Client: Here is the target, an SIS domain-containing protein from an Acetobacteraceae bacterium: MPDTILNAFERSLYLEKEAIQKLCLLCSKDQLFRQSILDLVIHLNNIPNHIVFSGVGKSGYVARLIQSGFSSVGIPSFFLHPTEAAHGELGTLKKDNFLLLLSKSGNTAELQTMIEYAKSRSIRTGIITTTKKSPLAQMSDIVIEMPISTESGLFGMSPTTSSLLFLALGNALATSIAELKKVKKENFLESHPAGAIGKISL

The starting minibinder is: GPKGKIKAVEMMIEMVKMMIEAMEKIDEALIKKRRKIRADDDDDEDGRKRLIKLIQAQIEVQEIILELKAALEALKELKRKLKKRQ

Predicted structure:
């Protein structure tokens, strides 16, 4: 029946809309979440080298798409696949990088080697995940926790809906960092243009 | 004279480097404390409030580090300019 097909299609879109609205509510009402986002944005803005994204499966596709979004607004980044990392590409990670993991469960075994390497080299790490209690989240410096049971509790939806939410979050991070860079540049020039540089050069 | 100004700038560079190192140690200590709270204090209001305060302190430390790094680069450029005038 065409009506049965269209009703299923429309219901799917409605659930996606409701999921995004619930994420917006979390961002507006949860003070820990808000401060965690600000913390991540500032850390990512302050890192002098590339932001390094990683993830596997669906989280890997989402992480690569987020990484592409960062590049499109001029934020240096690249994606490091866990398999390539295991075969020597870990050497591309330096202390002045930031390793940002995407792992819904926080228990993705393929990412374990990457986070252990980063920790041993004092490389700043972050994770976007559904639980701060997971092994990867416990090892990470900065944790962005989307609620546990996101598919069944907060949103009640398919794995692809959770992928949409992580992508929306990542796109918002890119926009926020770009805005922070603009604001910081303007404030620095207003408060420091003649101060430290001008007085010292005499 | 010019050699005196270069020496003064070099001293400022070393002082700013030491300040950056001190702030980076504070930054790491805050990260470690936050990890401990995440592991031990789960979902209670007092633990969440403590974590929020540590995150806010982290943000302030990160802002100071950024400003110090900008000052360091400005001092390095000034030193380079003073050496060219010699």
């Amino acid at each position: 029946m065409p009506d049965t097909i269209l009703n299923a299609f429309e219901r799917s879109l409605y659930l996606e809309k409701e999921a995004i609205q619930k994420l917006c509510l979390l961002c507006s009402k949860d003070q820990l979440f808000r401060q965690s986002i600000l913390d991540l944005v500032i850390h990512l803005n302050n890192i002098p080298n590339h932001i390094v994204f990683s993830g596997v499966g669906k989280s890997g596709y989402v992480a690569r798409l987020i990484q592409s979004g960062f590049s499109s607004v001029g934020i240096p980044s690249f994606f490091l696949h866990p398999t390539e990392a295991a075969h020597g590409e870990l050497g591309t990670l330096k202390k002045d990088n930031f390793l940002l993991l995407l792992s819904k469960s926080g228990n993705t075994a393929e990412l374990q080697t990457m986070i252990e390497y980063a920790k041993s080299r004092s490389i700043r790490t972050g994770i976007i995940t559904t639980t701060k209690k997971s092994p990867l989240a416990q090892m990470s410096d900065i944790v962005i926790e989307m609620p546990i049971s996101t598919e069944s509790g907060l949103f009640g939806m398919s794995p692809t809906t959770s992928s949409l939410l992580f992508l929306a979050l990542g796109n918002a991070l890119a926009t926020s960092i770009a805005e922070l860079k603009k604001v910081k540049k303007e404030n620095f020039l207003e408060s420091h243009p003649a101060g430290a540089i001008g007085k010292i050069s005499l | 004279g010019p050699k005196g100004k270069i020496k003064a700038v070099e001293m400022m560079i070393e002082m700013v480097k030491m300040m950056i190192e001190a702030m980076e140690k504070i930054d790491e200590a805050l990260i470690k404390k936050r990890r401990k709270i995440r592991a031990d204090d789960d979902d209670d209001e007092d633990g969440r409030k403590r974590l929020i305060k540590l995150i806010q302190a982290q943000i302030e430390v990160q802002e100071i580090i950024l400003e110090l790094k900008a000052a360091l680069e400005a001092l390095k450029e000034l030193k380079r300019k003073l050496k060219k005038r010699q």

How does it sit?

Consultant: Its first helix meets target R124, D39 and D141 through salt bridges. Its second lies along the target's helical surface from Q31 to N46. All structures and binding effects here come from computer modelling, with nothing measured.

Client: The first step is K69Y, in the second helix, where the lysine has no lasting target contact.

Consultant: It is predicted to bind worse, so the start remains the parent sequence. The ring only grazes target N46 and P48, and binder E28 loses its salt bridge to target R124.

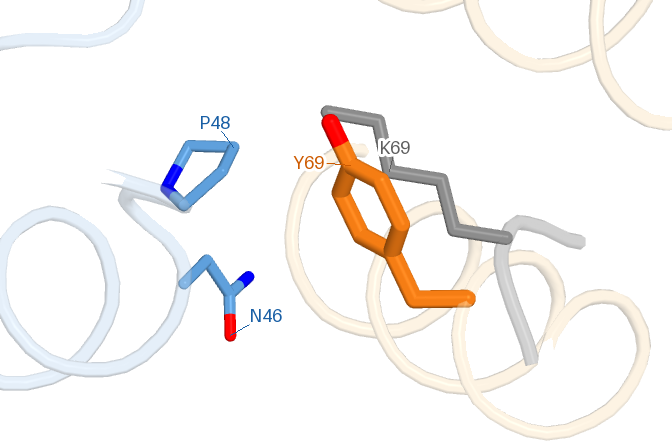
K69Y by target N46 and P48, with the old side chain gray, the new orange and the target blue. In every panel, a dashed line is a polar contact in that particular model; a bond that most other predictions lack is treated as absent in the text.

Client: What about A39R? This first-helix alanine just brushes target K133 and Q138.

Consultant: Predicted binding is about level, and alanine stays. Arginine rests against target Q138, apparently adding little.

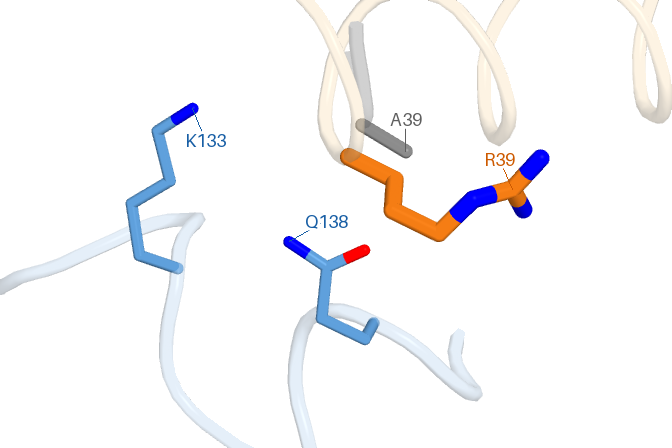
A39R near target K133 and Q138.

Client: And Q56L, where the second-helix glutamine lies against target Q35?

Consultant: That is predicted to bind far worse and is dropped. The model finds no reliable placement for the binder, so contacts cannot explain it. Perhaps this spot needs a polar group.

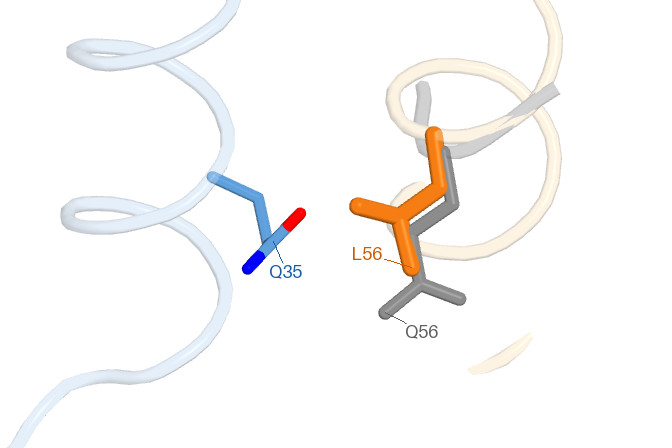
Q56L overlaid on the parent's pose, with target Q35.

Client: In the first helix, I31 touches target R124 and D141. What does I31F do?

Consultant: It is predicted to bind better and becomes the parent sequence. Phenylalanine keeps those neighbours and also reaches target H43 and I142. The broad ring probably fills space that isoleucine leaves open.

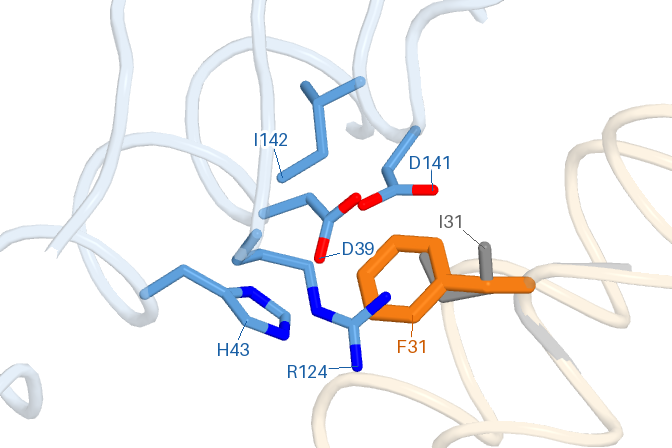
I31F among target D39, H43, R124, D141 and I142.

Client: Now E28L with E63F. Binder E28 forms a salt bridge with target R124, while E63, in the second helix, now only skims target I42.

Consultant: The prediction is better binding, and both carry forward. L28 leans on target R124 and F63 on target I42, while binder K69 gains a hydrogen bond to the target N46 backbone. Added nonpolar contact may help, but neither swap can be credited alone.

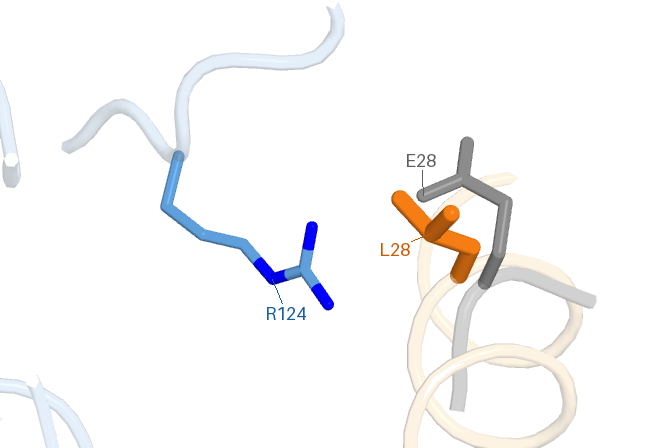
E28L beside target R124.

Client: Q58S shortens a second-helix residue that presses on target H43.

Consultant: This is predicted to bind better and joins the parent sequence. Serine hardly reaches target D39 and H43, and binder R38 gains a backbone hydrogen bond to target K133, though binder D27 loses its salt bridge to target R124. A smaller residue may let the surfaces settle together.

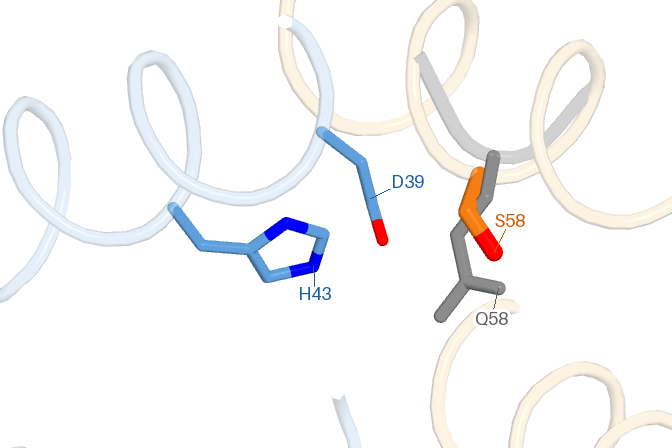
Q58S near target D39 and H43.

Client: Further along that helix, L66 rests on target K184. How does L66N fare?

Consultant: Worse, by prediction, so leucine stays. Asparagine hydrogen-bonds to target N46, but the K184 contact goes, as does binder K69's bond to N46. Leucine probably suits the hydrocarbon stem of the target lysine.

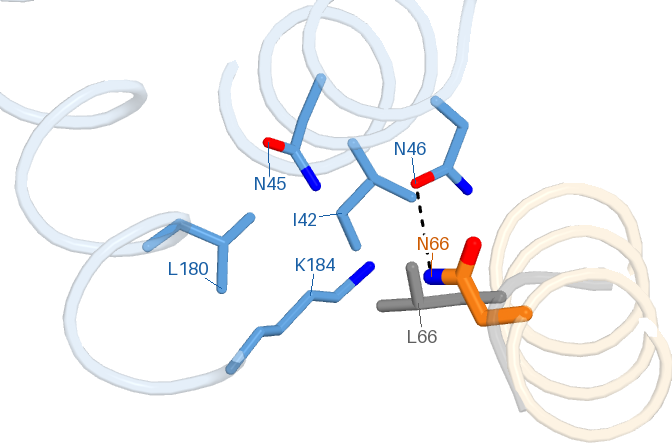
L66N among target I42, N45, N46, L180 and K184.

Client: And I55N? That second-helix isoleucine spans target Q35 and D39.

Consultant: Binding is predicted to be worse, and the swap is left out. Asparagine keeps target Q35 but loses D39. Even polar residues offer carbon surfaces, which isoleucine seems to cover better.

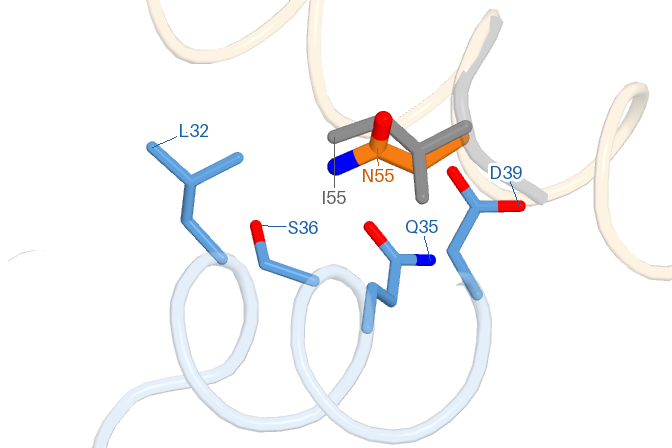
I55N by target L32, Q35, S36 and D39.

Client: A turn earlier, I52 contacts target Q31 and L32. What about I52L?

Consultant: Little change is predicted, so I52 remains. Leucine holds those contacts and adds target Q35, suggesting either nonpolar shape fits.

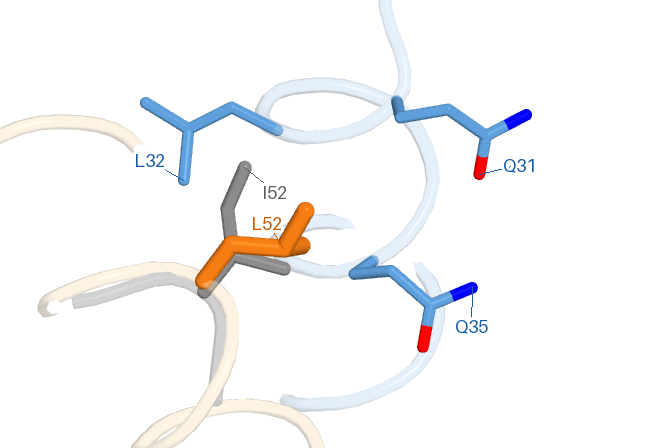
I52L against target Q31, L32 and Q35.

Client: S58T adds a methyl to the serine that skims target D39 and H43.

Consultant: The model predicts worse binding, so serine stays. Threonine hydrogen-bonds to target D39, but binder R38 loses its bond to the target D141 backbone and its contact with V143. With glutamine also trailing serine, space here looks tight.

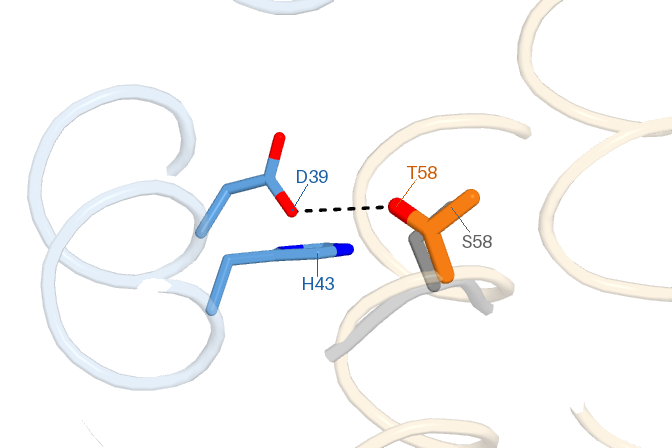
S58T near target D39 and H43.

Client: Next come E24R and K79R, one in each helix. Neither original residue steadily touches the target.

Consultant: Predicted binding hardly moves, and neither is kept. R24 grazes target P48 and R79 finds no lasting partner, so both seem peripheral.

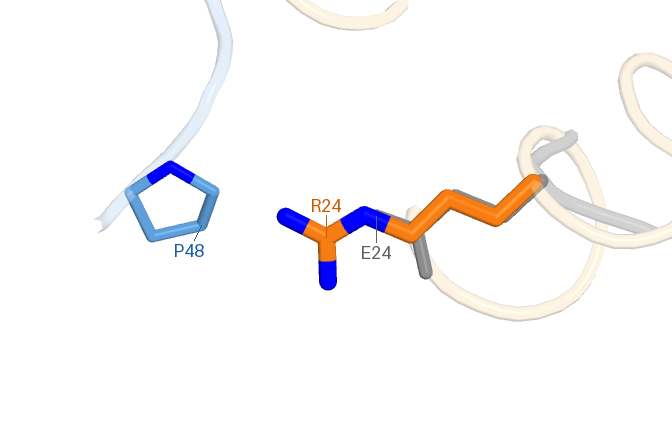
E24R near target P48.

Client: What of D43E with K69Y? Binder loop residue D43 pairs with target K132, and K69 bonds to the target N46 backbone.

Consultant: Together they are predicted to bind worse, and both are dropped. E43 gives up the salt bridge and just brushes target K133, while Y69 lies against target N46 without the hydrogen bond. Tyrosine's earlier showing makes it a suspect, but this step cannot separate the swaps.

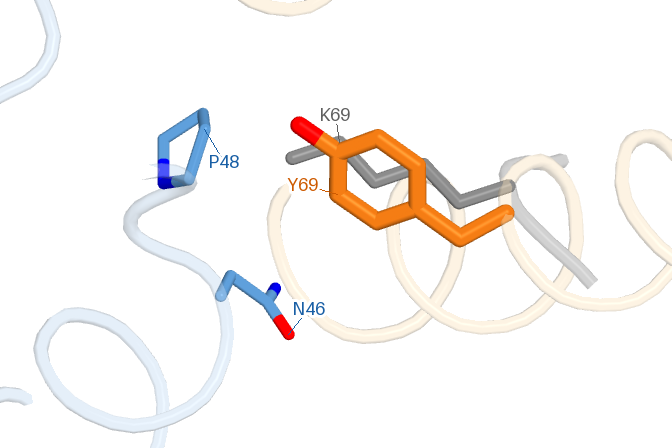
K69Y beside target N46 and P48.

Client: Then F31Y with R34Y, in the first helix. F31 nestles among target H43, R124, D141 and I142, and R34 pairs with target D39.

Consultant: Far worse binding is predicted, so the parent sequence stands. No dependable bound arrangement emerges. Burying a hydroxyl at 31 or removing the charge at 34 could each be responsible.

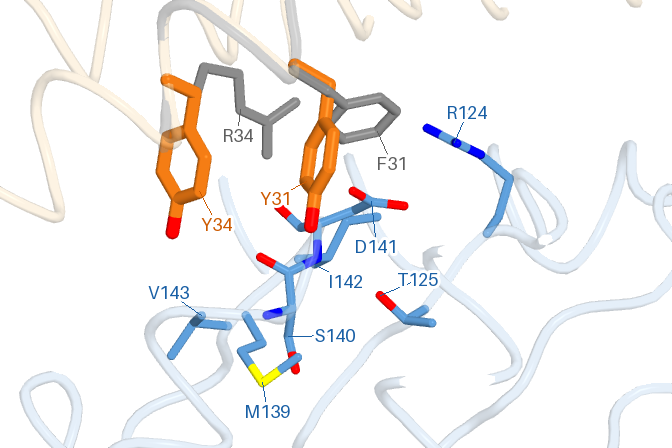
F31Y and R34Y overlaid on the parent's pose, with target R124, T125 and M139 through V143.

Client: How about Q56E with L78I? Q56 touches target Q35, and L78, late in the second helix, touches target I200 and S201.

Consultant: The pair is predicted to bind about equally and is not adopted. E56 keeps target Q35 and adds a hydrogen bond to it, while I78 has no lasting contact. The effects could cancel, or both be small.

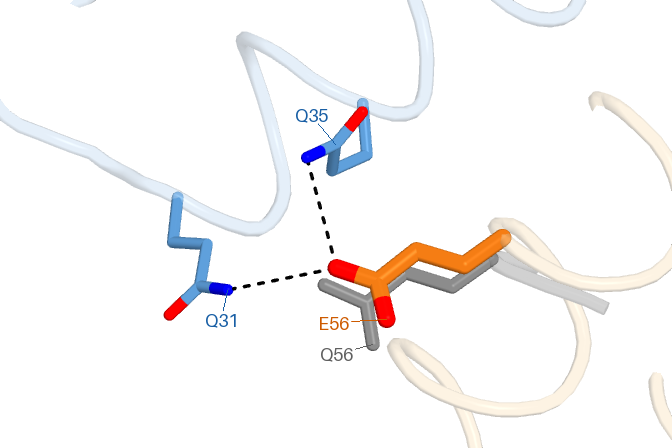
Q56E by target Q31 and Q35.

Client: In the binder's loop, D41 only brushes target K133. Does D41S matter?

Consultant: Not appreciably for predicted binding, so D41 stays. A backbone hydrogen bond forms with target K133, to no evident benefit.

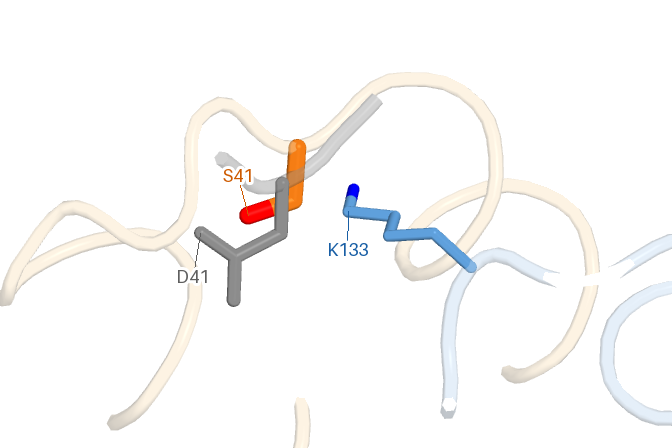
D41S near target K133.

Client: And D41R, reversing that same aspartate's charge?

Consultant: The prediction is again level, and aspartate remains. Arginine makes no lasting contact, while binder D43 pairs with target K133. Neighbouring loop acids may compensate.

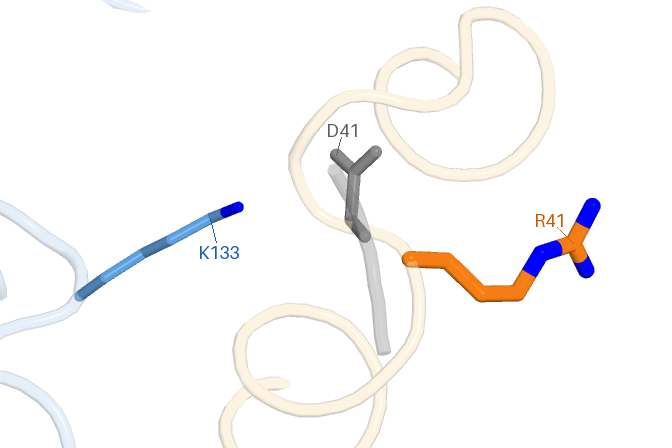
D41R near target K133.

Client: Q56D replaces the glutamine on target Q35 with a shorter acid.

Consultant: It is predicted to bind much as before, so Q56 stays. Aspartate hydrogen-bonds to target Q35. Its tolerance, like glutamate's, fits a preference for polarity, though leucine was tried on an earlier parent sequence.

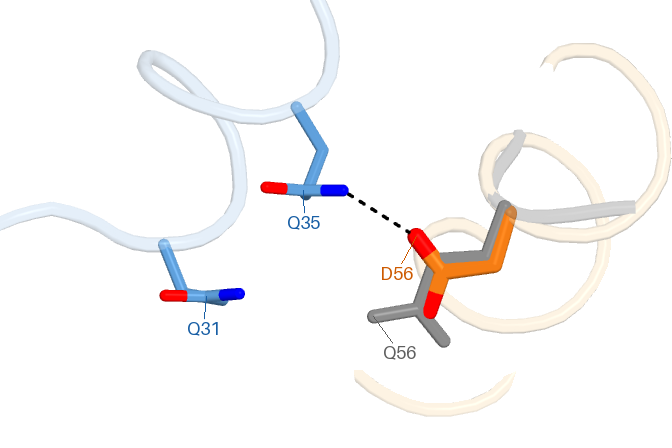
Q56D by target Q31 and Q35.

Client: What about R48E? This second-helix arginine pairs with target D30 and rests on L32.

Consultant: Predicted binding is essentially unchanged, and R48 is retained. Glutamate keeps target L32 but sits near the like-charged D30, suggesting that salt bridge contributes little.

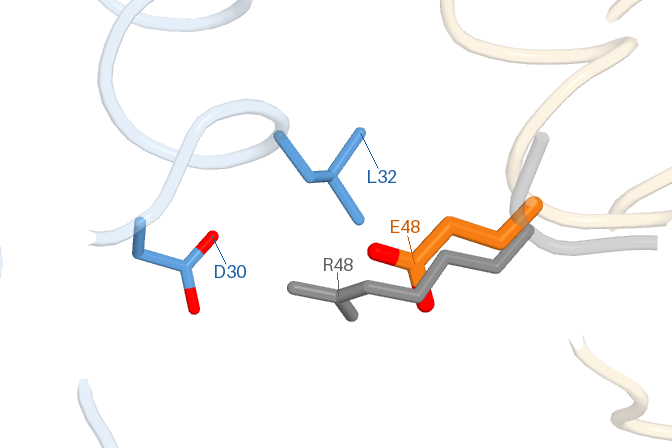
R48E beside target D30 and L32.

Client: Which design comes out best overall?

Consultant: The one carrying E28L, I31F, Q58S and E63F, predicted to bind far better than the start, with a confidently modelled interface: GPKGKIKAVEMMIEMVKMMIEAMEKIDLALFKKRRKIRADDDDDEDGRKRLIKLIQASIEVQFIILELKAALEALKELKRKLKKRQ

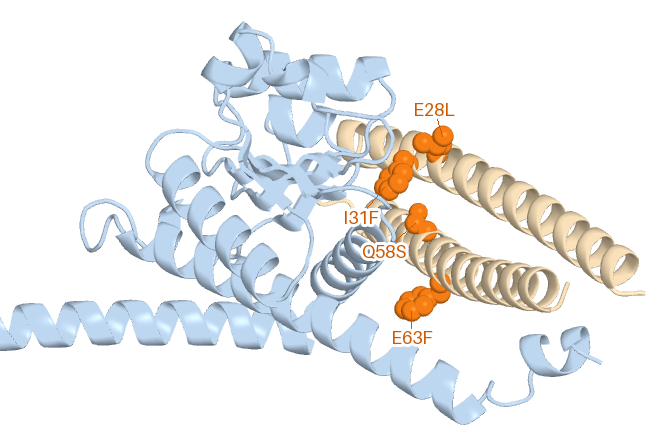
The final complex, target pale blue and binder pale orange, with side chains changed from the start as orange spheres.

Client: So what does this target want from a binder?

Consultant: The predictions favor phenylalanine at binder 31, against target H43, R124, D141 and I142, and a small serine at 58. They favor nonpolar residues at 55 and 66, accept isoleucine or leucine at 52, and prefer a polar residue at 56 beside target Q35. L28 and F63 are supported only as a pair.

Binder R34, R35 and R38 anchor the first helix around target D39 and D141, while I59 and Q62 line the target helix from Q35 to N46, though none is tested alone. Charge at binder 41 and 48 seems to matter little.

The predictions argue against leucine at 56, asparagine at 55 or 66, threonine at 58, tyrosine at 69, and tyrosines at 31 and 34 together. A new hydrogen bond is no guarantee of better predicted binding, especially when existing contacts are lost.